Biochemist: The target is a DUF3168 domain-containing protein from Paenibacillus. Its site is a patch of helices and neighbouring loops, and the binder is a 64-residue minibinder.

Target sequence: MSRFRELGSLRTKVLEKLISSQELCKALQYDNSNYLNRETIDDPSSLLFNKIYPYNHVPELSSDASSYVTFSFKEYRPTDNLKFKSALLHFQVLVHKDLIRTDYENLRYDDIIAAIDELFNDERILGIGKLEFYRMDEMFVNTNYVGYYLQYKLYEFK

Starting binder: SNLDSPVTTAEDFREALRRFRAEGGKPMPAFVANMERAFAENGGELPLSMRDIIQLLELAARFQ

In silico complex, binder last:
């Protein structure tokens, strides 16, 4: 039986971890520059397939200004240990230019990146051992959105 | 129905939803609306297996 049949369980674990963070959910849900001061989100699963996507969702230019997190698993490779394979948990953070400024010390996408990093870096959530920060850089989205990608290295049985 | 197909249609989703309800599940309404919109935005298909859909229905229901 292929271990790739387990991809749905991995997506579900990542989604559950993402919506467990009120800080992240507020930064995505609220358009206000004071989003952390807004009401607690009682039903964070409402962000699934609205602000948080387990595939590379790209916002339409005509859509209302919003913020998004997407993720996917990339670059599955064998390792020197024949029992394991490696991959990247690849996040994309997309923030509309009108939503970048905040009442806080950081920009909205800075807060979103930090919240993701707090949830996943050095955490034993997926596969074997700890997820490890791999790479972060700016990415092009479209004229209305600023994008960043953020990647964590993981290992699984083959 | 092929649980491991890499693509799921809106019709497949509606069937999974019917089965979830028939087994006593209570779908999270906002999640169902979000899924229907996602299918519409992507030409009636998503790059998710039926196994993914079932697990997502279960995850969303836990937060009601």
């Amino acid at each position: 039986m292929s271990r790739f049949r387990e991809l749905g369980s991995l997506r579900t674990k990542v989604l559950e971890k993402l919506i467990s963070s009120q800080e992240l959910c507020k930064a995505l849900q609220y358009d206000n520059s004071n989003y952390l001061n807004r009401e607690t989100i009682d039903d964070p699963s409402s962000l699934l397939f609205n602000k948080i996507y387990p595939y590379n969702h790209v916002p339409e230019l005509s859509s209302d200004a919003s913020s998004y997190v997407t993720f996917s698993f990339k670059e599955y490779r064998p390792t020197d240990n024949l029992k394991f394979k490696s991959a990247l948990l690849h996040f994309q953070v997309l923030v509309h230019k009108d939503l970048i400024r905040t009442d806080y010390e950081n920009l909205r996408y800075d807060d979103i990146i930090a919240a993701i990093d707090e949830l996943f870096n050095d955490e034993r959530i997926l596969g074997i051992g700890k997820l490890e920060f791999y790479r972060m850089d700016e990415m092009f989205v479209n004229t209305n959105y600023v994008g960043y990608y953020l990647q964590y290295k993981l290992y699984e049985f083959k | 129905s092929n649980l491991d197909s890499p693509v799921t249609t809106a019709e497949d989703f509606r069937e999974a939803l019917r089965r979830f309800r028939a087994e006593g599940g209570k779908p999270m309404p906002a999640f169902v609306a979000n899924m229907e919109r996602a299918f519409a935005e992507n030409g009636g298909e998503l790059p998710l297996s039926m196994r993914d859909i079932i697990q997502l229905l279960e995850l969303a229901a836990r937060f009601q």

How do they fit together?

Structural biologist: The binder's second helix lies against the target's S46, L48, F49 and N50, while its third runs along the target helix bearing R11, T12, E16 and I19. Every structure here, and every gain, loss or tie, is computed rather than measured.

Biochemist: Does the first round, L48->K with F63->Y, weaken or strengthen the association?

Structural biologist: It is predicted to weaken it greatly. Binder L48 originally rests on target F49, and binder F63 on target I19, P44 and S45. The variant cannot be placed reliably. Added charge and polarity may suit these largely nonpolar contacts poorly, but neither substitution can be singled out. The starting design remains the running best.

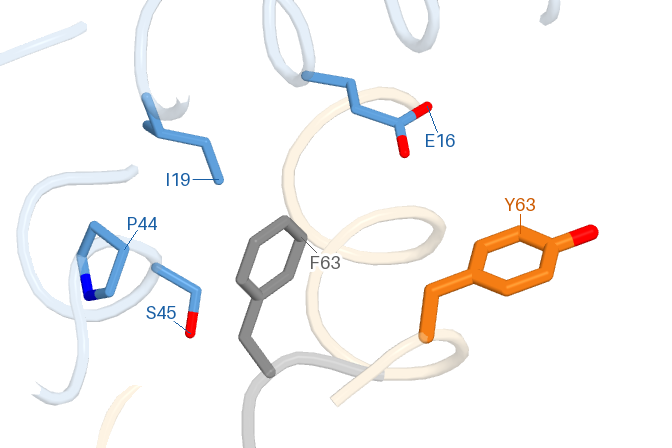
F63->Y laid onto the earlier pose, with the old side chain gray, the new one orange, and target E16, I19, P44 and S45 blue. Only one of the repeated predictions is pictured each time, with dashes for its possible hydrogen bonds; the text goes by what most predictions agree on, which may be fewer bonds.

Biochemist: Does F31->M with N34->W retain, exceed or fall short of the running best's binding?

Structural biologist: It falls far short in the prediction, with no dependable pose. In the second helix, F31 lies against target L48 and F49, and N34 hydrogen-bonds to the backbone of target S46 and L48. Bulky tryptophan probably cannot reproduce those bonds, though the methionine may also contribute.

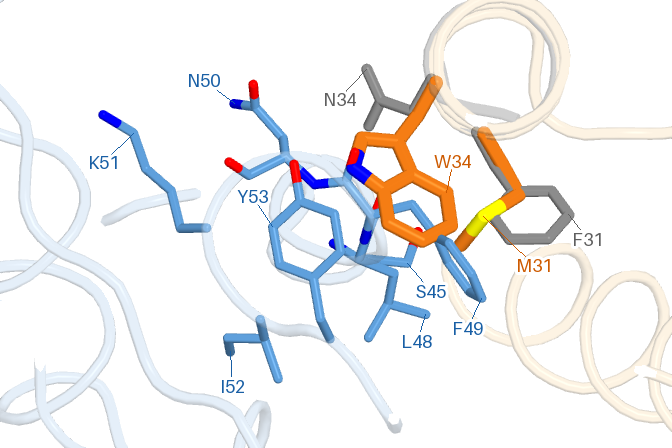
N34->W and F31->M laid onto the earlier pose, near target L48, F49 and N50.

Biochemist: Would L48->F bind less well than the running best?

Structural biologist: No, it is predicted to bind better, and it becomes the running best. This binder loop residue keeps target F49 and now reaches P54 too. The broader ring plausibly covers that hydrophobic patch better, outweighing losses elsewhere, including binder D52's salt bridge to target R11.

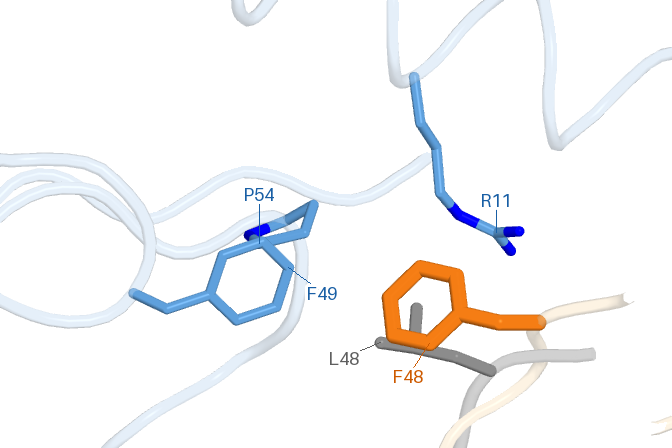
L48->F with target R11, F49 and P54.

Biochemist: How would you characterise F31->M with N42->D?

Structural biologist: Severely impaired binding, as modelled. M31 still meets target L48 and F49. D42, also in the second helix, hydrogen-bonds to target Y55 and H57, where asparagine only grazed Y55. The contacts do not readily explain the loss. Both variants carrying F31->M fare badly, but each includes another substitution.

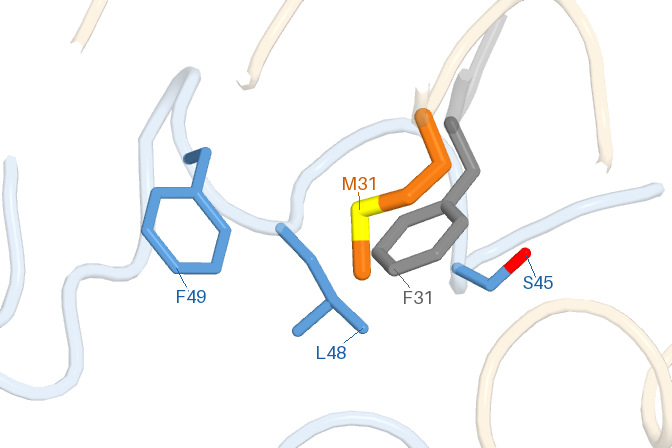
F31->M with target S45, L48 and F49.

Biochemist: Does Q55->R with L56->F weaken or strengthen the association?

Structural biologist: It strengthens the predicted association, and both third-helix substitutions are carried forward. R55 lies against target G8, whereas glutamine only skimmed S9 and T12. Binder L56 met target F49, while F56 spans R11, L15, F49 and P54. Fuller packing by the ring is a plausible cause, though the two effects are not separated.

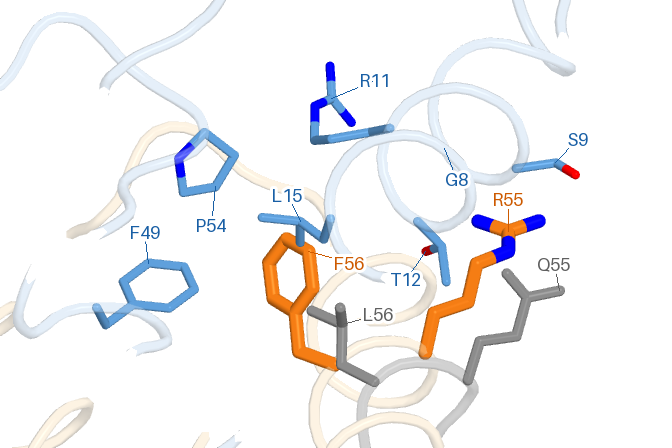
L56->F and Q55->R with target G8, R11, L15, F49 and P54.

Biochemist: Does M28->S with R55->E retain, exceed or fall short of that binding?

Structural biologist: It exceeds it computationally, giving a new running best. In the binder loop, M28 leaned on target D43 and S46; the smaller, polar S28 hydrogen-bonds to target S45. Binder E55 exchanges arginine's contact with target G8 for a hydrogen bond to T12. This round alone cannot say which matters.

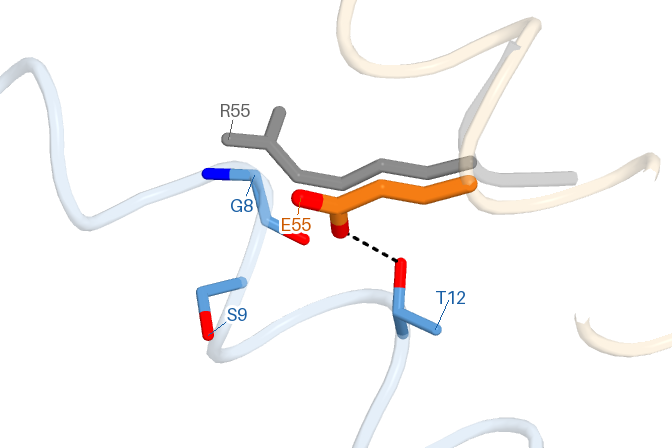
R55->E with target G8, S9 and T12.

Biochemist: Would D52->E bind less well?

Structural biologist: No, about as well by prediction, so D52 stays. Either acid at this third-helix position forms a salt bridge with target R11. The longer glutamate also hydrogen-bonds to the backbone of target G8, without evident benefit.

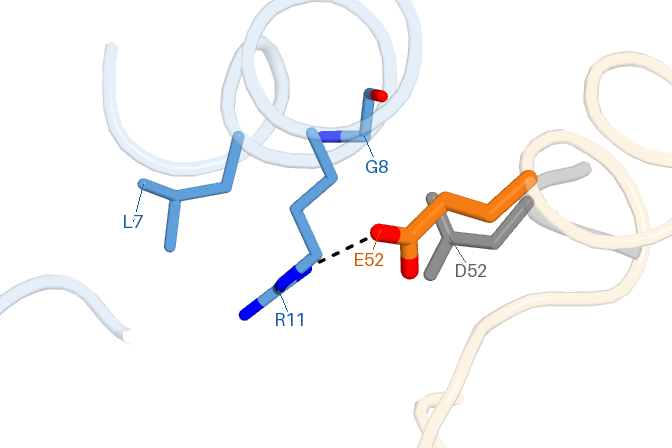
D52->E with target L7, G8 and R11.

Biochemist: What is the binding outcome of F63->M?

Structural biologist: Essentially unchanged predicted binding, and F63 stays. Near the end of the third helix, the ring touches target E16, I19, S20 and P44, while methionine keeps only I19. A hydrophobic contact there may be enough.

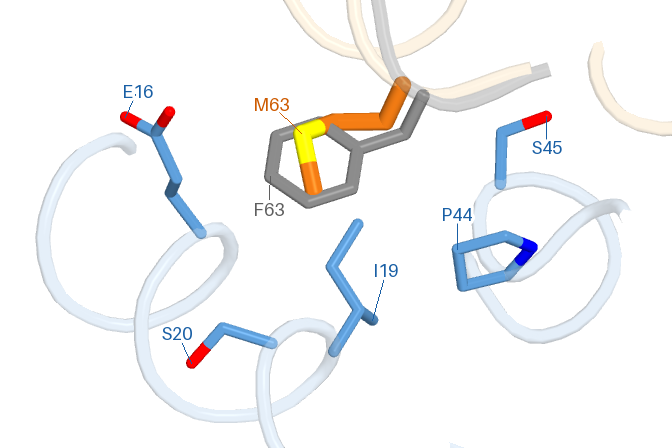
F63->M with target E16, I19, S20 and P44.

Biochemist: Does E41->L weaken or strengthen the association?

Structural biologist: Neither, as computed, so it is not kept. This second-helix residue goes from brushing target H57 to brushing target E60, and seems too peripheral to matter much. Binder N42 loses its hydrogen bond to target Y55 at no apparent cost.

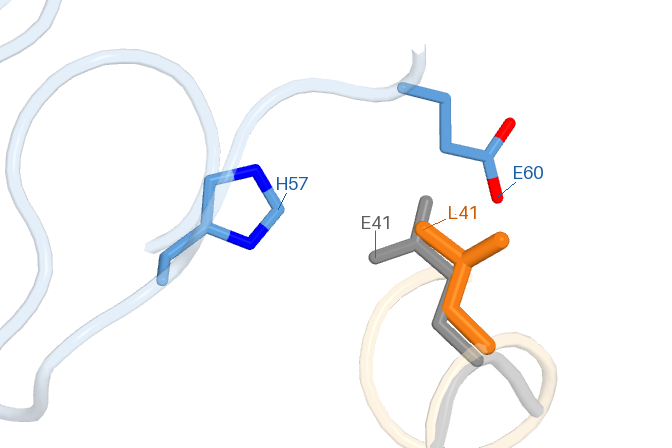
E41->L with target H57 and E60.

Biochemist: Does M35->L with F56->S match, exceed or fall short of the running best?

Structural biologist: Its predicted binding falls far short. In the second helix, L35 touches target F49 as methionine did. Binder S56, however, hardly reaches target L15, where phenylalanine covered R11, L15 and F49. The space left by the ring is the likelier cause, although the leucine is not cleared.

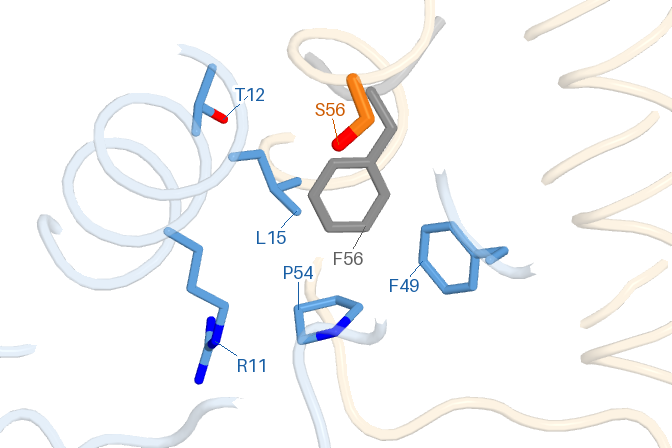
F56->S with target R11, L15 and F49.

Biochemist: Would E55->R bind less well?

Structural biologist: No, it is expected to bind about as well, and E55 stays. Arginine gives up the hydrogen bond to target T12 but lies along G8, S9 and T12. Since this reversal leaves binder S28 in place, it suggests that M28->S supplied most of that earlier pair's gain.

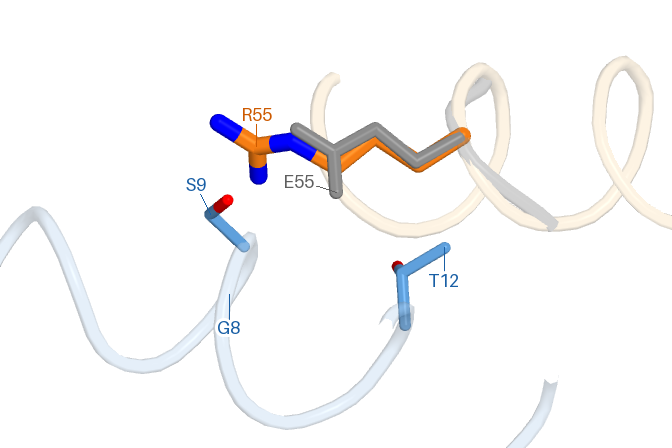
E55->R with target G8, S9 and T12.

Biochemist: How would you characterise A38->I with L59->Y?

Structural biologist: Greatly impaired binding in the prediction, with no trustworthy placement. A38, in the second helix, sits just at the edge of target F49 and Y55. L59, in the third, nestles among target T12, L15, E16, I19 and L48. Either larger side chain could crowd the interface.

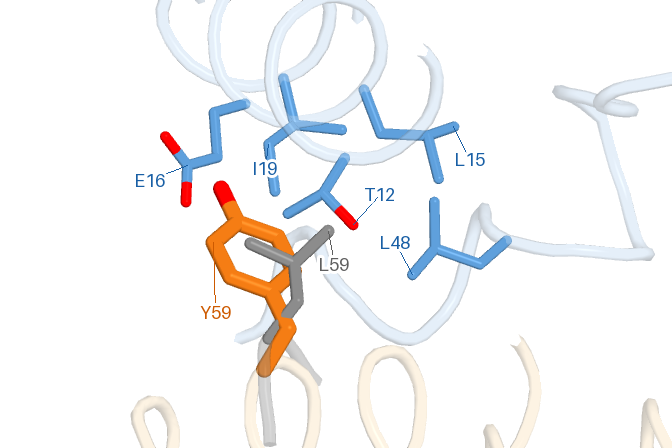
L59->Y with target T12, L15, E16, I19 and L48.

Biochemist: Does L59->F with R62->K weaken or strengthen the association?

Structural biologist: It sharply weakens the modelled association. Binder F59 keeps most of leucine's neighbours but loses target L48. Further along the helix, K62 fails to keep arginine's salt bridge to target E16. A poorly fitting ring, the lost charge pair or both could be responsible.

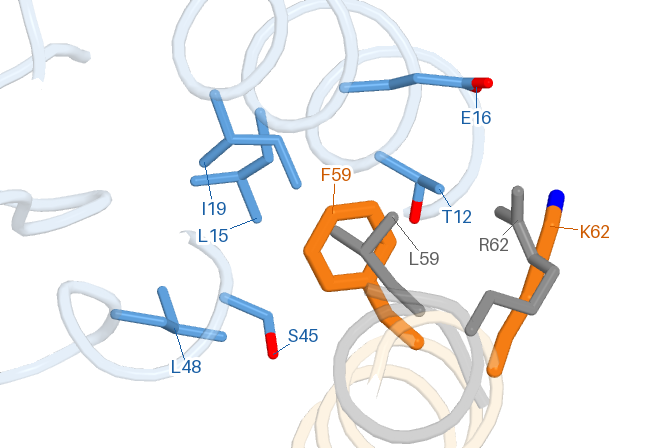
L59->F and R62->K with target T12, L15, E16, I19 and L48.

Biochemist: Does N34->F with R37->Y retain, exceed or fall short of the running best's binding?

Structural biologist: It is predicted to fall far short, and its position on the target is uncertain. Binder N34 bonds to the backbone of target S46 and L48, and nearby R37 to target N50 and the backbone of F49. Phenylalanine's side chain cannot make such hydrogen bonds, and tyrosine is probably a poor stand-in for arginine.

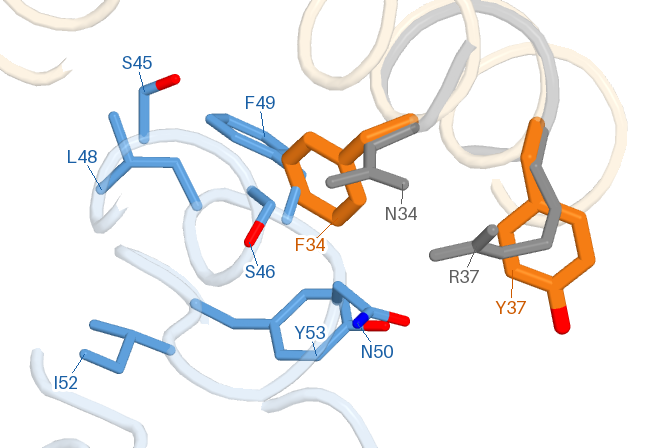
N34->F and R37->Y laid onto the earlier pose, near target S46, L48, F49 and N50.

Biochemist: Would A60->Y bind less well?

Structural biologist: Yes, far less well by prediction, with no reliable pose. In the third helix, A60 makes only glancing contact with target S45 and L48. There is probably no room for tyrosine: a lightly contacting residue may still need to be small.

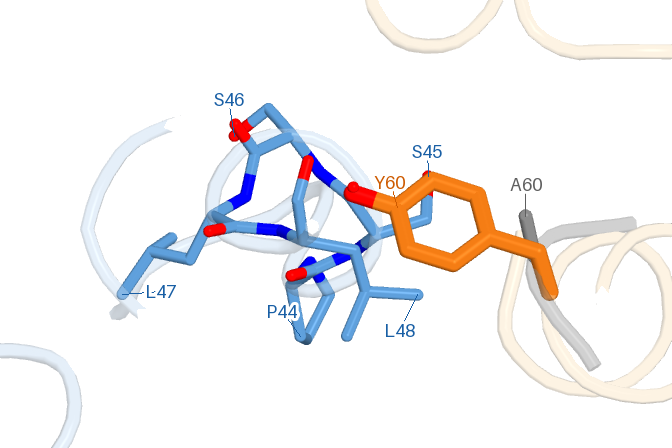
A60->Y laid onto the earlier pose, near target P44, S45 and L48.

Biochemist: What is the outcome of A30->H with N34->V?

Structural biologist: Heavily impaired computed binding, again without a credible pose. In the second helix, A30 sits against target S46, where histidine may be too large. Valine's side chain cannot replace binder N34's hydrogen bonds. Every variant replacing N34 does badly, though always with a second substitution.

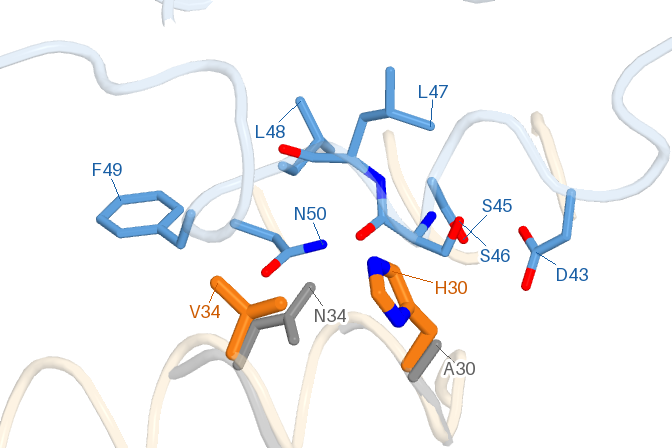
N34->V and A30->H laid onto the earlier pose, near target S46, L48, F49 and N50.

Biochemist: Does F63->M with Q64->N weaken or strengthen the association?

Structural biologist: It is predicted to weaken it. Binder M63 again keeps only target I19. The terminal Q64 skims target D42, D43 and S45, and asparagine only D43. Because F63->M alone is neutral, the loss points to Q64->N or the combination, though such faint contacts explain little.

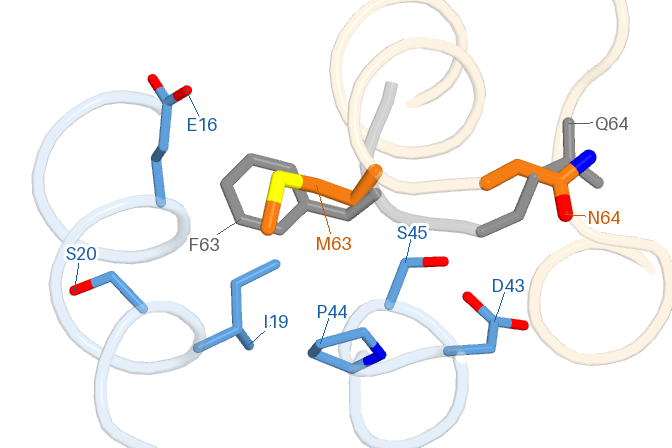
F63->M and Q64->N with target I19, D43, P44 and S45.

Biochemist: Does E41->Y with E55->Y retain, exceed or fall short of the running best's binding?

Structural biologist: It retains it in the prediction, so the running best stands. Binder Y41 goes beyond glutamate's light touch, resting on target H57 and E60 and bonding to the backbone of V58. Binder Y55 trades target T12 for G8 and S9. The effects may cancel, or both may be small.

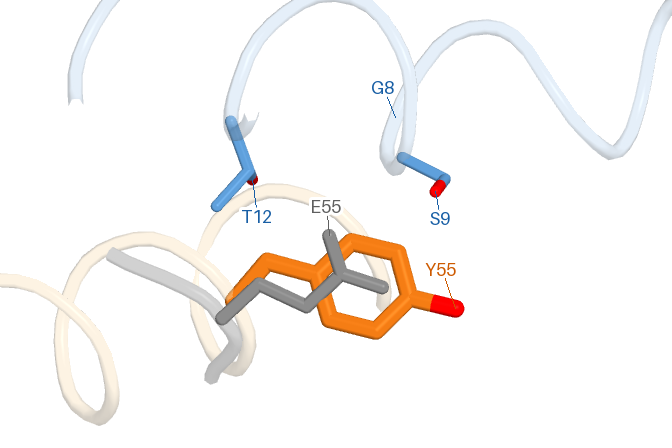
Binder E55->Y with target G8, S9 and T12.

Biochemist: Which design is best overall?

Structural biologist: The one from round six, carrying M28->S, L48->F, Q55->E and L56->F relative to the start. It is predicted to bind far better than the starting design, with a confidently modelled interface.

Its sequence is: SNLDSPVTTAEDFREALRRFRAEGGKPSPAFVANMERAFAENGGELPFSMRDIIEFLELAARFQ

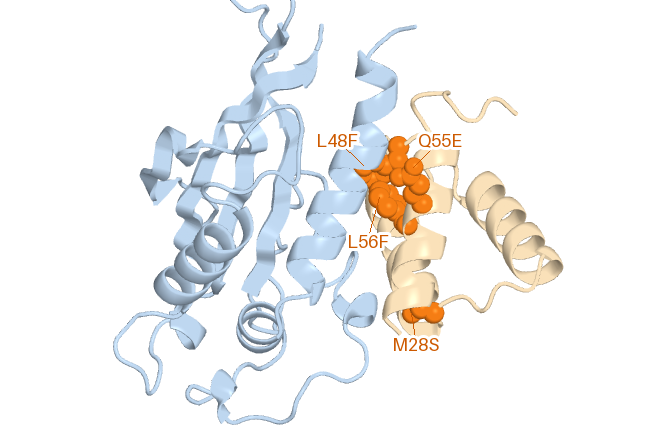
The final complex, with the target pale blue, the binder pale orange and side chains that differ from the start as orange spheres.

Biochemist: What does this target want from a binder?

Structural biologist: The predictions favor hydrophobic cover around target F49, with phenylalanines at binder positions 48 and 56 alongside F31 and M35. They favor keeping binder L59 against target L15 and I19, while position 63 accepts phenylalanine or, on its own, methionine.

Around that core, they favor well-placed polar groups: binder S28 at target S45, binder N34 and R37 along the target's S46 to N50 stretch, an acid at binder position 52 facing target R11, and binder R62 facing target E16. Support for binder F31, N34, M35, R37, F56, L59 and R62 comes from paired substitutions, so their individual importance is less certain.

Binder positions 41 and 55 tolerate varied side chains. The predictions argue against a bulky ring at binder position 60 and, more tentatively, against added bulk at 30, 38 or 59, polar residues at 48 or 56, and loss of the hydrogen-bonding amide at 34.